# A minibinder on the terminase small subunit of Lactococcus phage p2

The binder covers a long, mostly helical surface on the terminase small subunit of Lactococcus phage p2. One end is crowded with arginines, lysines and aspartates, while the other offers leucines, alanines and a methionine. The binder, 65 residues long, lays two helices across both regions. All structures and binding effects described here are computed, and nothing has been measured.

Target sequence: MQTQKGGRPTILPKMYEEPLFSQIIDKIESGCNDREIYTSLHCSAKTFRKWRDDNIKAYDEAKSIARGNLLELAESALASKLTVRTLKETETIYDADGNVEKVKVKEKELDKDSLVAMMVAKAGNPELYNPTEWRRLQQEESSAHDLKAKIEELDDYKLSKYKTPEIEVPEGFE

Starting binder: SSVPELIVQTVARMARIRQLQAEVIEDLATSPDDPARRERLSERLDALDDLEQQLRSLLVQLDAQ

Computed backbone of the complex, before any changes:
């Protein structure tokens, strides 16, 4: 006779069967990360990773759906802040001594697709702001400072350590 | 930076993290028979998920502004 430890059945076999299989897929599609899911299942990360690896195609497809839904949420948030869907363009003209001679500010209305394209273009270039324009905005800005600092903590340099190199190198988990 | 500009930057970071996650998942799908590599990839995916969660939180806060 084998003595059962703990008396609780493992959840892993049930994760391969309905309804739990579809429930896990639904949570992934809704944007839950792995920790949220295995915590709610009361199972270990190792248990969940075995299920994930055994079902990697379905997992990948669900993650792809979650990516699309999250980007739509981000677009909706941006649209709500751009009531007229405008973009301000600032041109600063300097005299021979380096002093500001002229500042031109131009607003133009953008449709939603142009706004998304602009979001992608600005995000790929960390020099989105002229240094003079940055000083002006800091003088005029209210209390968004804390949120900006959190965004800057996740800049491209810090994200580069998660990039898979062509030559496999030990992870930077030191 | 204005709130809309901060949202743009947050979305850019999310898009890059999502690209890296997709690369890790593809590596998991195509790297059989190497448990040590699979463990490293899983830890990398967890770290990317944690960063994504931070960005989701920031986006919610920016949307509330």
């Amino acid at each position: 006779m084998q003595t059962q430890k703990g008396g609780r059945p493992t959840i892993l076999p049930k994760m391969y069967e309905e309804p739990l299989f579809s429930q896990i897929i639904d949570k992934i599609e809704s944007g839950c990360n792995d920790r949220e899911i295995y915590t709610s299942l009361h199972c270990s990360a190792k248990t969940f990773r075995k299920w994930r690896d055994d079902n990697i195609k379905a997992y990948d497809e669900a993650k792809s759906i979650a990516r699309g839904n999250l980007l739509e949420l981000a677009e909706s948030a941006l649209a709500s802040k751009l009531t007229v869907r405008t973009l301000k363009e600032t041109e600063t003209i300097y005299d021979a001594d380096g002093n500001v001679e002229k500042v031109k500010v131009k607003e133009k209305e953008l449709d939603k697709d142009s706004l998304v394209a602009m979001m992608v273009a600005k995000a790929g270039n960390p020099e989105l702001y002229n240094p003079t324009e940055w000083r002006r905005l800091q003088q005029e800005e209210s209390s968004a400072h804390d949120l900006k600092a959190k965004i800057e903590e996740l800049d491209d340099y810090k994200l580069s350590k998660y990039k898979t190199p062509e030559i496999e190198v030990p992870e930077g988990f030191e | 930076s204005s709130v809309p500009e901060l949202i743009v930057q947050t979305v850019a970071r999310m898009a890059r993290i999502r690209q890296l996650q997709a690369e890790v998942i593809e590596d998991l799908a195509t790297s059989p028979d190497d448990p040590a590599r699979r463990e490293r990839l899983s830890e990398r995916l967890d770290a990317l998920d944690d960063l994504e969660q931070q960005l989701r939180s920031l986006l919610v806060q920016l949307d509330a502004q």

In the starting model, binder I7, V8, V11 and M14 on helix 1 cover target L70, A74, L78 and M119, and binder I25 lies against target I56. On helix 2, binder D46, D49 and D50 form salt bridges with target R49, K63 and R35, respectively. Each round applies script-chosen swaps to the incumbent, the best design so far. Swaps always name binder residues.

## The middle of helix 1 and the charged face of helix 2

Round 1 makes R13->W + L20->I + R37->H + Q65->D and scores slightly below the starting design. Binder R13 hydrogen bonds to the backbone of target L154; tryptophan instead lies among target L137, L147, K150, I151 and L154. The pose shifts, and helix 2 loses contact with target L70 and A74, which may outweigh the new packing. The starting design remains the incumbent.

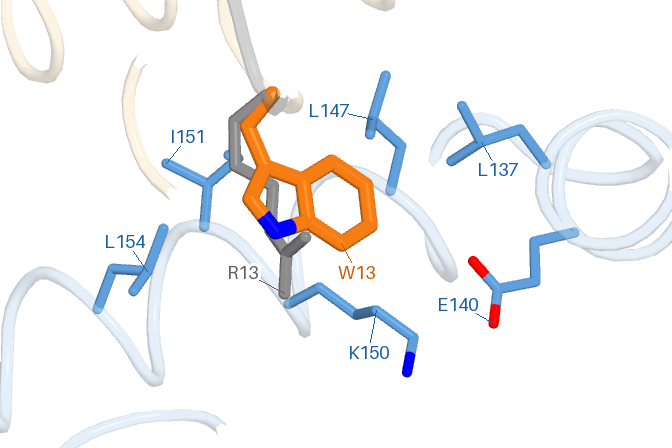
R13->W near target L137, L147, I151 and L154, with the old binder overlaid on the new pose, the old side chain gray, the new one orange and target residues blue. Throughout, dashed lines are the polar contacts of just the one model drawn; a bond that most other predictions lack is treated as absent in the text.

With R13->E + E43->R + D63->A in round 2, predicted binding is far stronger. Neither binder E13 nor R43 has a steady partner, while A63 rests on target L73 and keeps its backbone hydrogen bond to target K81. The binder resettles, bringing its I7, V11 and A15 onto target A74, A123 and G124. Removing a carboxylate beside a nonpolar patch plausibly helps, although no swap is isolated. All three carry forward.

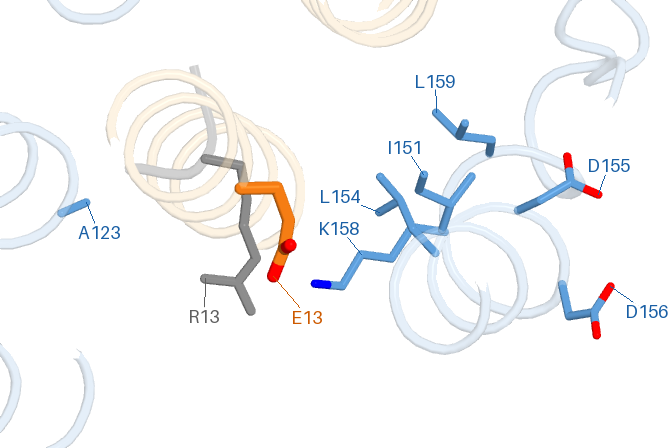
R13->E with target A123, I151, L154, D155, D156, K158 and L159.

Round 3, L28->I + D50->E, scores slightly above the incumbent, and both swaps stay. Binder L28 only grazes target D53 and I56, whereas isoleucine settles against them. Binder E50 retains the salt bridge to target R35 with a longer reach. Either closer packing or an easier charge pairing could account for the small gain.

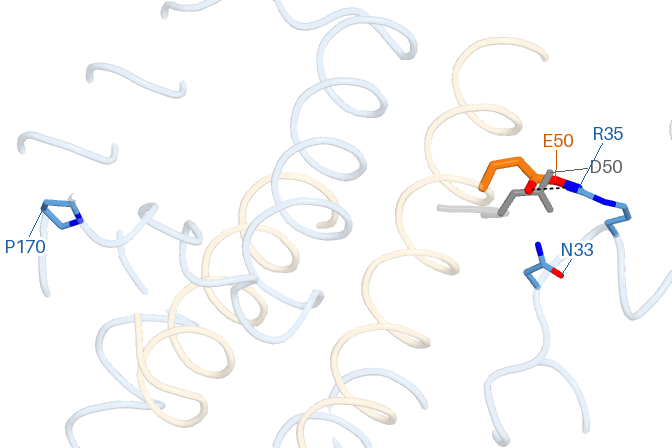
D50->E with target N33, R35 and P170.

## Around target R49, I56 and R67

Round 4 brings R18->K + P35->D + Q53->H, and computed binding is about unchanged. Binder K18 still lies along target R67 but lacks the arginine's salt bridge to target D60 and hydrogen bond to target S64. Binder H53 meets target N33 as the glutamine does, and binder position 35 has no steady contact. The lost polar bonds seem dispensable or compensated. None of the swaps is kept.

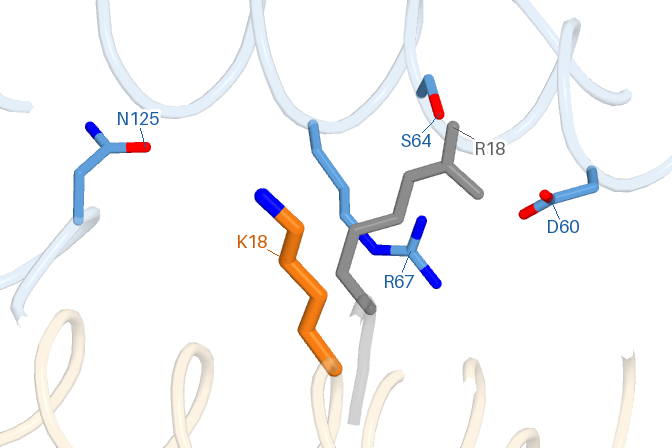
R18->K with target D60, S64, R67 and N125.

In round 5, P4->A + S42->E is predicted to bind more weakly and is dropped. Binder E42 gains salt bridges to target R49 and R52, but gives up the serine's hydrogen bonds to target R52 and D53. The pose moves, and binder I25 leaves target I56 and D60. A longer side chain may cost more in fit than it earns in charge pairing, though losing the rigid proline could also matter.

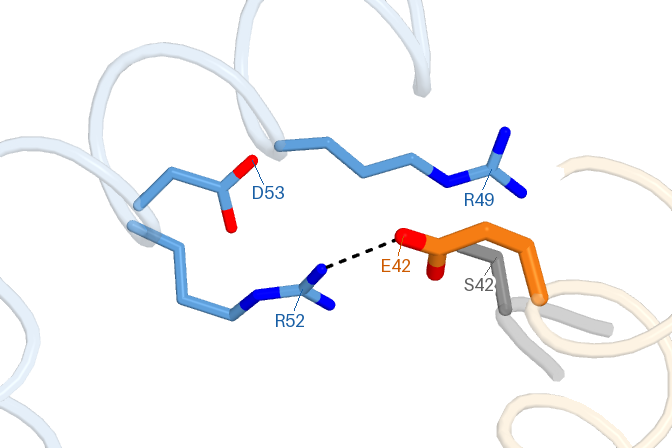
S42->E with target R49, R52 and D53.

Round 6 combines S2->T + R18->K + L41->A + Q53->H, and computed binding goes up, making this the incumbent. Binder H53 now reaches target E36 as well as N33. Binder Q21 and E52 gain polar bonds to target R67, and binder R38 pairs with target D54. The swaps at 18 and 53 also appear in round 4, so the difference presumably involves T2, A41 or the retained P35. None of these binder residues has a steady target contact, leaving the cause unclear.

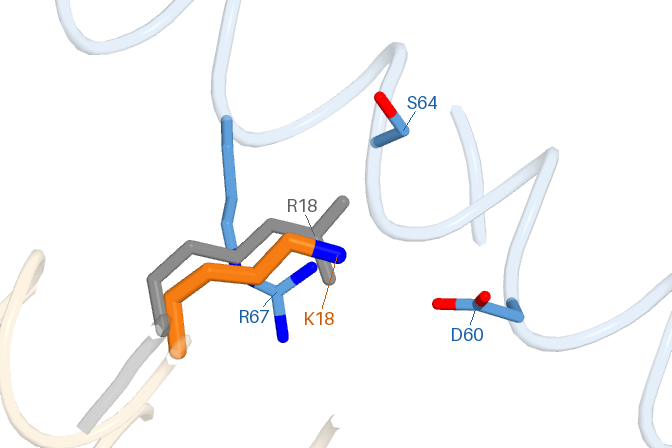
R18->K with target D60, S64 and R67.

The calculation disfavors T2->S + I25->V in round 7, and the incumbent stands. Binder V25 still touches target I56 and D60, and binder position 2 has no steady partner either way. Valine is a carbon shorter and may fill this spot less well. The pose also shifts, separating binder V8 from target M119.

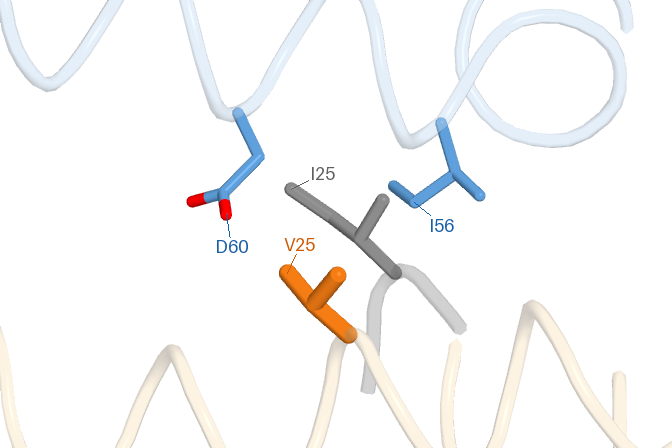
I25->V with target I56 and D60.

Round 8, Q9->R + K18->R, scores level with the incumbent and is not adopted. Binder R9 gains a hydrogen bond to the backbone of target E166. Binder R18 lies along target R67, placing like charges close together, and binder Q21 loses its hydrogen bond to that residue. Gains and losses may cancel.

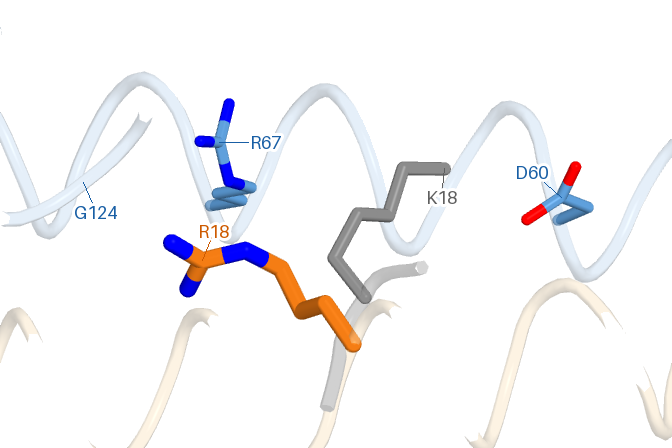
K18->R with target D60, R67 and G124.

After Q19->N + A29->Y in round 9, predicted binding is much the same, so the incumbent stays. Tyrosine covers target I56 and K57, which alanine hardly reaches, while binder position 19 remains without a partner. Binder V11 loses target A123 as the pose shifts, perhaps offsetting the added aromatic surface.

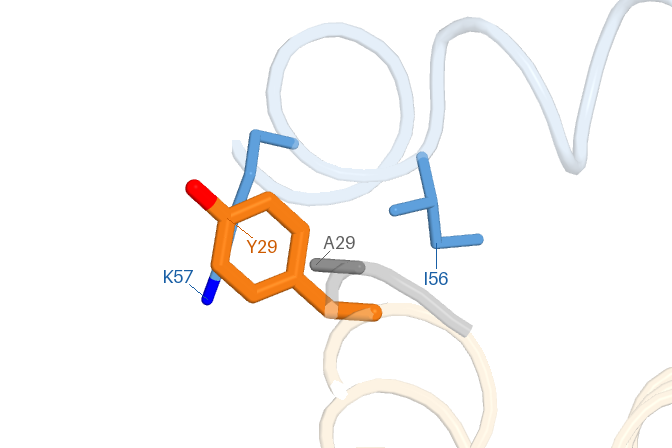
A29->Y with target I56 and K57.

## Target L70 and the C-terminal stretch

Round 10 tries Q9->N + L20->D + R56->W, with no clear change in computed binding. Binder W56 keeps the arginine's contacts with target G31 and L70 and adds target A66 and R67; binder N9 meets target I151 and L147. Meanwhile binder V8 and V11 come off target M119 and A123. The variant appears to trade one patch for another and is set aside.

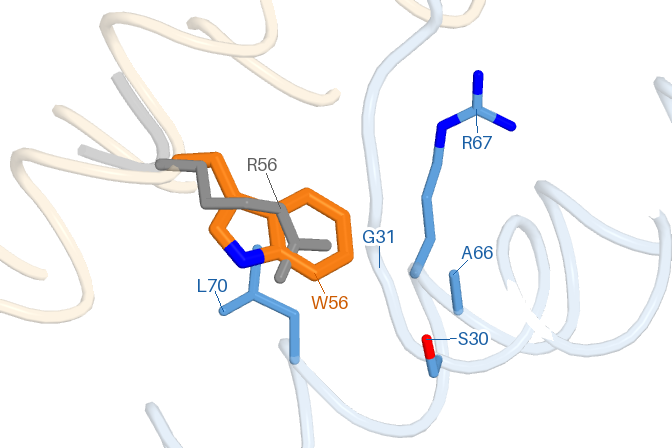
R56->W with target S30, G31, A66, R67 and L70.

In round 11, T2->S + E13->A + S31->T is neither favored nor disfavored, and nothing carries forward. Binder E13 only brushes target L147, and alanine only brushes target D155. Both loop positions lack steady contacts. This suggests that the gain in round 2 does not depend on glutamate specifically at position 13.

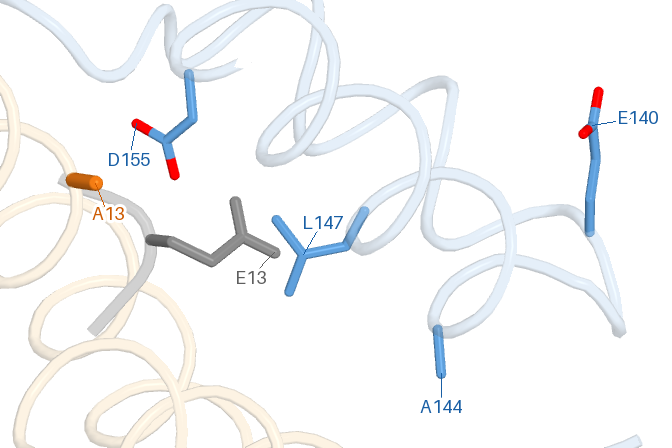
E13->A with target E140, A144, L147 and D155.

Round 12 makes R16->I + R44->L + Q54->V + A63->Y and scores far below the incumbent, which stays. In the incumbent, binder R44 lies on target I151 and E152, binder Q54 hydrogen bonds to target T164, and binder A63 sits against target L73. The variant cannot be placed reliably, so its contacts are unknown. Losing polar side chains or crowding the alanine's site are both plausible causes.

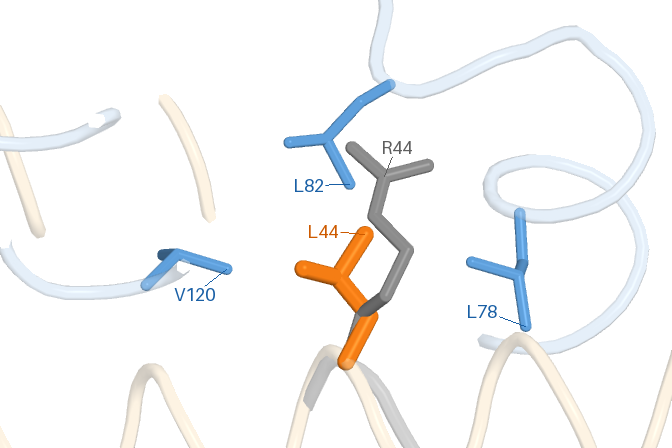
R44->L with target L78, L82 and V120, the old binder overlaid on the new pose.

## The flanks of helix 1 and the rim at target G31

With T10->A + K18->A in round 13, computed binding holds about steady, and the incumbent is retained. Binder position 10 makes only glancing contact before and after. Alanine at binder position 18 still touches target R67, suggesting that a long, positive side chain is not essential there.

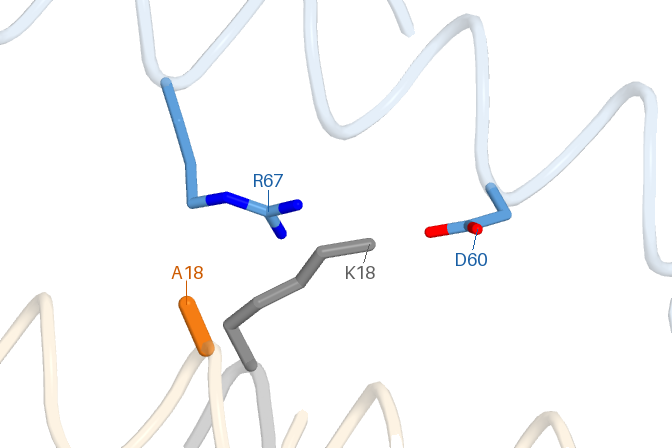
K18->A with target D60 and R67.

Round 14, Q9->R + T10->V, scores about even and is not kept. Binder Q9 has no steady partner, but arginine reaches target Y94 and G98 and hydrogen bonds to the latter's backbone. Binder V10 makes no lasting contact. The same arginine finds a different partner in round 8, so these contacts look incidental to the pose.

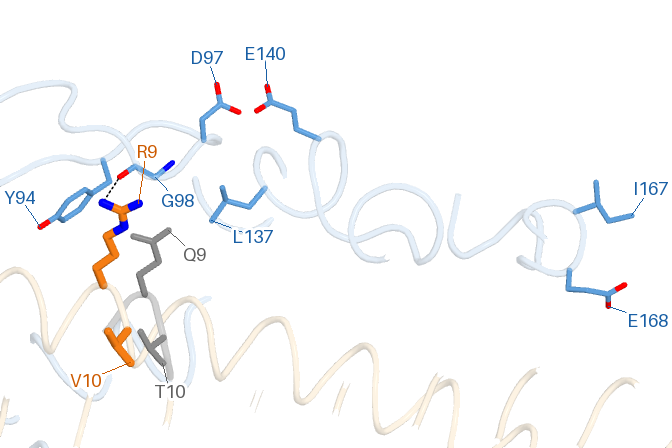
Q9->R + T10->V with target Y94, D97, G98, L137, E140, I167 and E168.

For T2->S + R56->K in round 15, predicted binding is essentially unchanged, as is the incumbent. Binder K56 preserves the contacts with target G31 and L70 and adds a hydrogen bond to the G31 backbone. Arginine, tryptophan and lysine all offer nonpolar surface, which may be what this site needs. T2->S is tolerated here and in round 11, pointing to I25->V as the likelier liability in round 7.

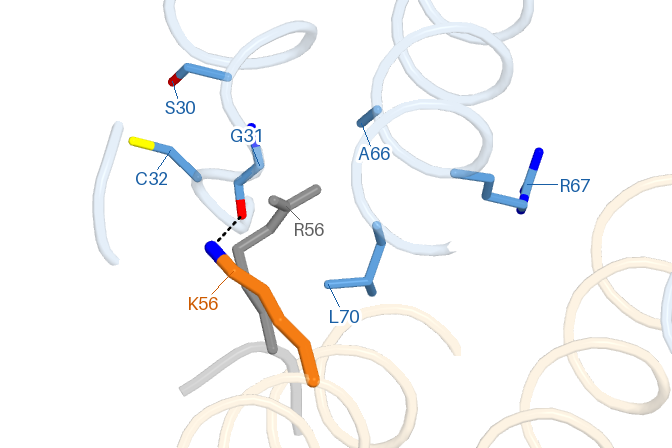
R56->K with target S30, G31, C32, A66, R67 and L70.

## The nonpolar patches and the site at target K63

Round 16 introduces P4->A + Q9->R + I28->A, and predicted binding is probably weaker, so the swaps are dropped. Binder A28 no longer reaches target D53 and I56, and binder A4 keeps target L82 but loses target K81. Binder R9 now touches target I167. Thinner packing at both ends of helix 1 would fit a decline, and P4->A also appears in the disfavored round 5.

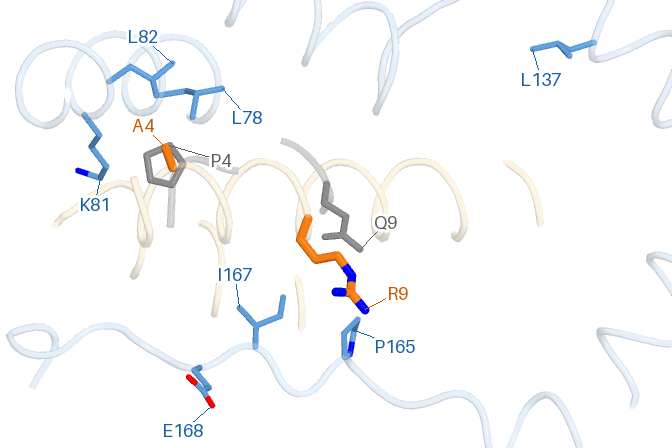
P4->A + Q9->R with target L78, K81, L82, L137, P165, I167 and E168.

Under R16->K + D49->L + Q54->T in round 17, computed binding goes down sharply, and the incumbent stays. No dependable pose emerges. In the incumbent, binder D49 forms a salt bridge with target K63 and a hydrogen bond to the backbone of target D34, despite that residue's like charge. Leucine can supply neither, making it a likely culprit. However, binder Q54, the partner of target T164, is replaced both here and in round 12.

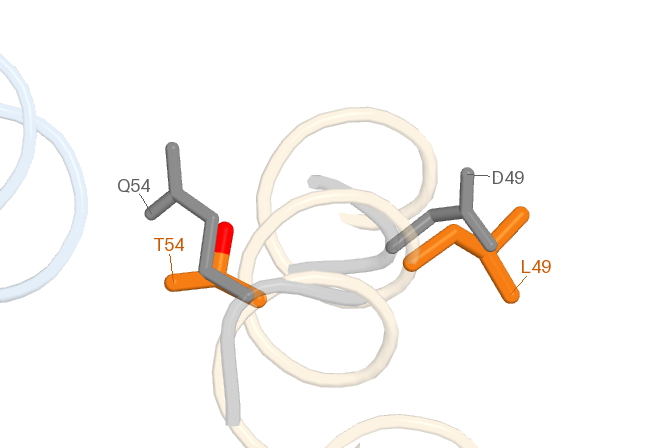
D49->L + Q54->T, the old binder overlaid on the new pose, with no target residue near enough to draw.

Round 18, I7->Y + E52->Y, is predicted to bind far more weakly and is discarded. In the incumbent, binder I7 fits among target A74, L78 and K81, while binder E52 pairs with target K63 and R67. The variant's placement is too uncertain to read. One tyrosine may overfill a snug site and the other removes a complementary charge, but their effects cannot be separated.

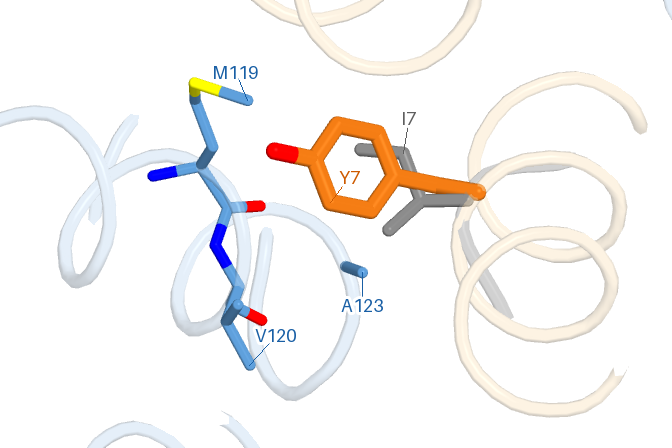
I7->Y with target M119, V120 and A123, the old binder overlaid on the new pose.

## The whole interface

The best design overall comes from round 6. It scores far above the start, has a confidently predicted interface, and carries S2->T + R13->E + R18->K + L28->I + L41->A + E43->R + D50->E + Q53->H + D63->A.

Final binder: STVPELIVQTVAEMARIKQLQAEVIEDIATSPDDPARRERASRRLDALDELEHQLRSLLVQLAAQ

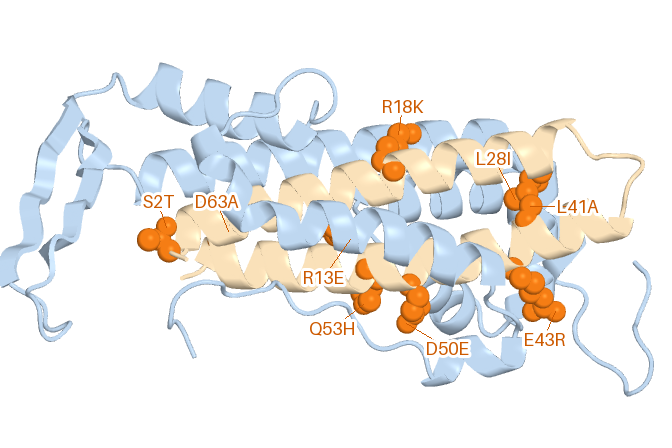
The final complex, with the target pale blue, the binder pale orange and side chains that differ from the start as orange spheres.

The predictions favor compact nonpolar side chains on the target's nonpolar patches. Binder P4, I7, V8 and V11 cover the area around target L78, L82, M119 and A123, with a small, uncharged A63 beside target L73. Binder I25 and I28 flank target I56, and variants that shorten them tend to score lower.

On the charged surface, the favored designs keep acids at binder 46, 49, 50 and 52, facing target R35, R49, R52, K63 and R67. They also keep a small hydrogen-bonding serine at binder 42 and glutamine at 54. Binder positions 9, 10, 13, 18, 29 and 56 appear more tolerant, and extra contacts there bring no clear predicted gain.

Because the swaps come in groups, these preferences are inferences. The calculation most strongly disfavors combinations that put tyrosine at binder 7, 52 or 63, remove the acid at 49, or replace Q54.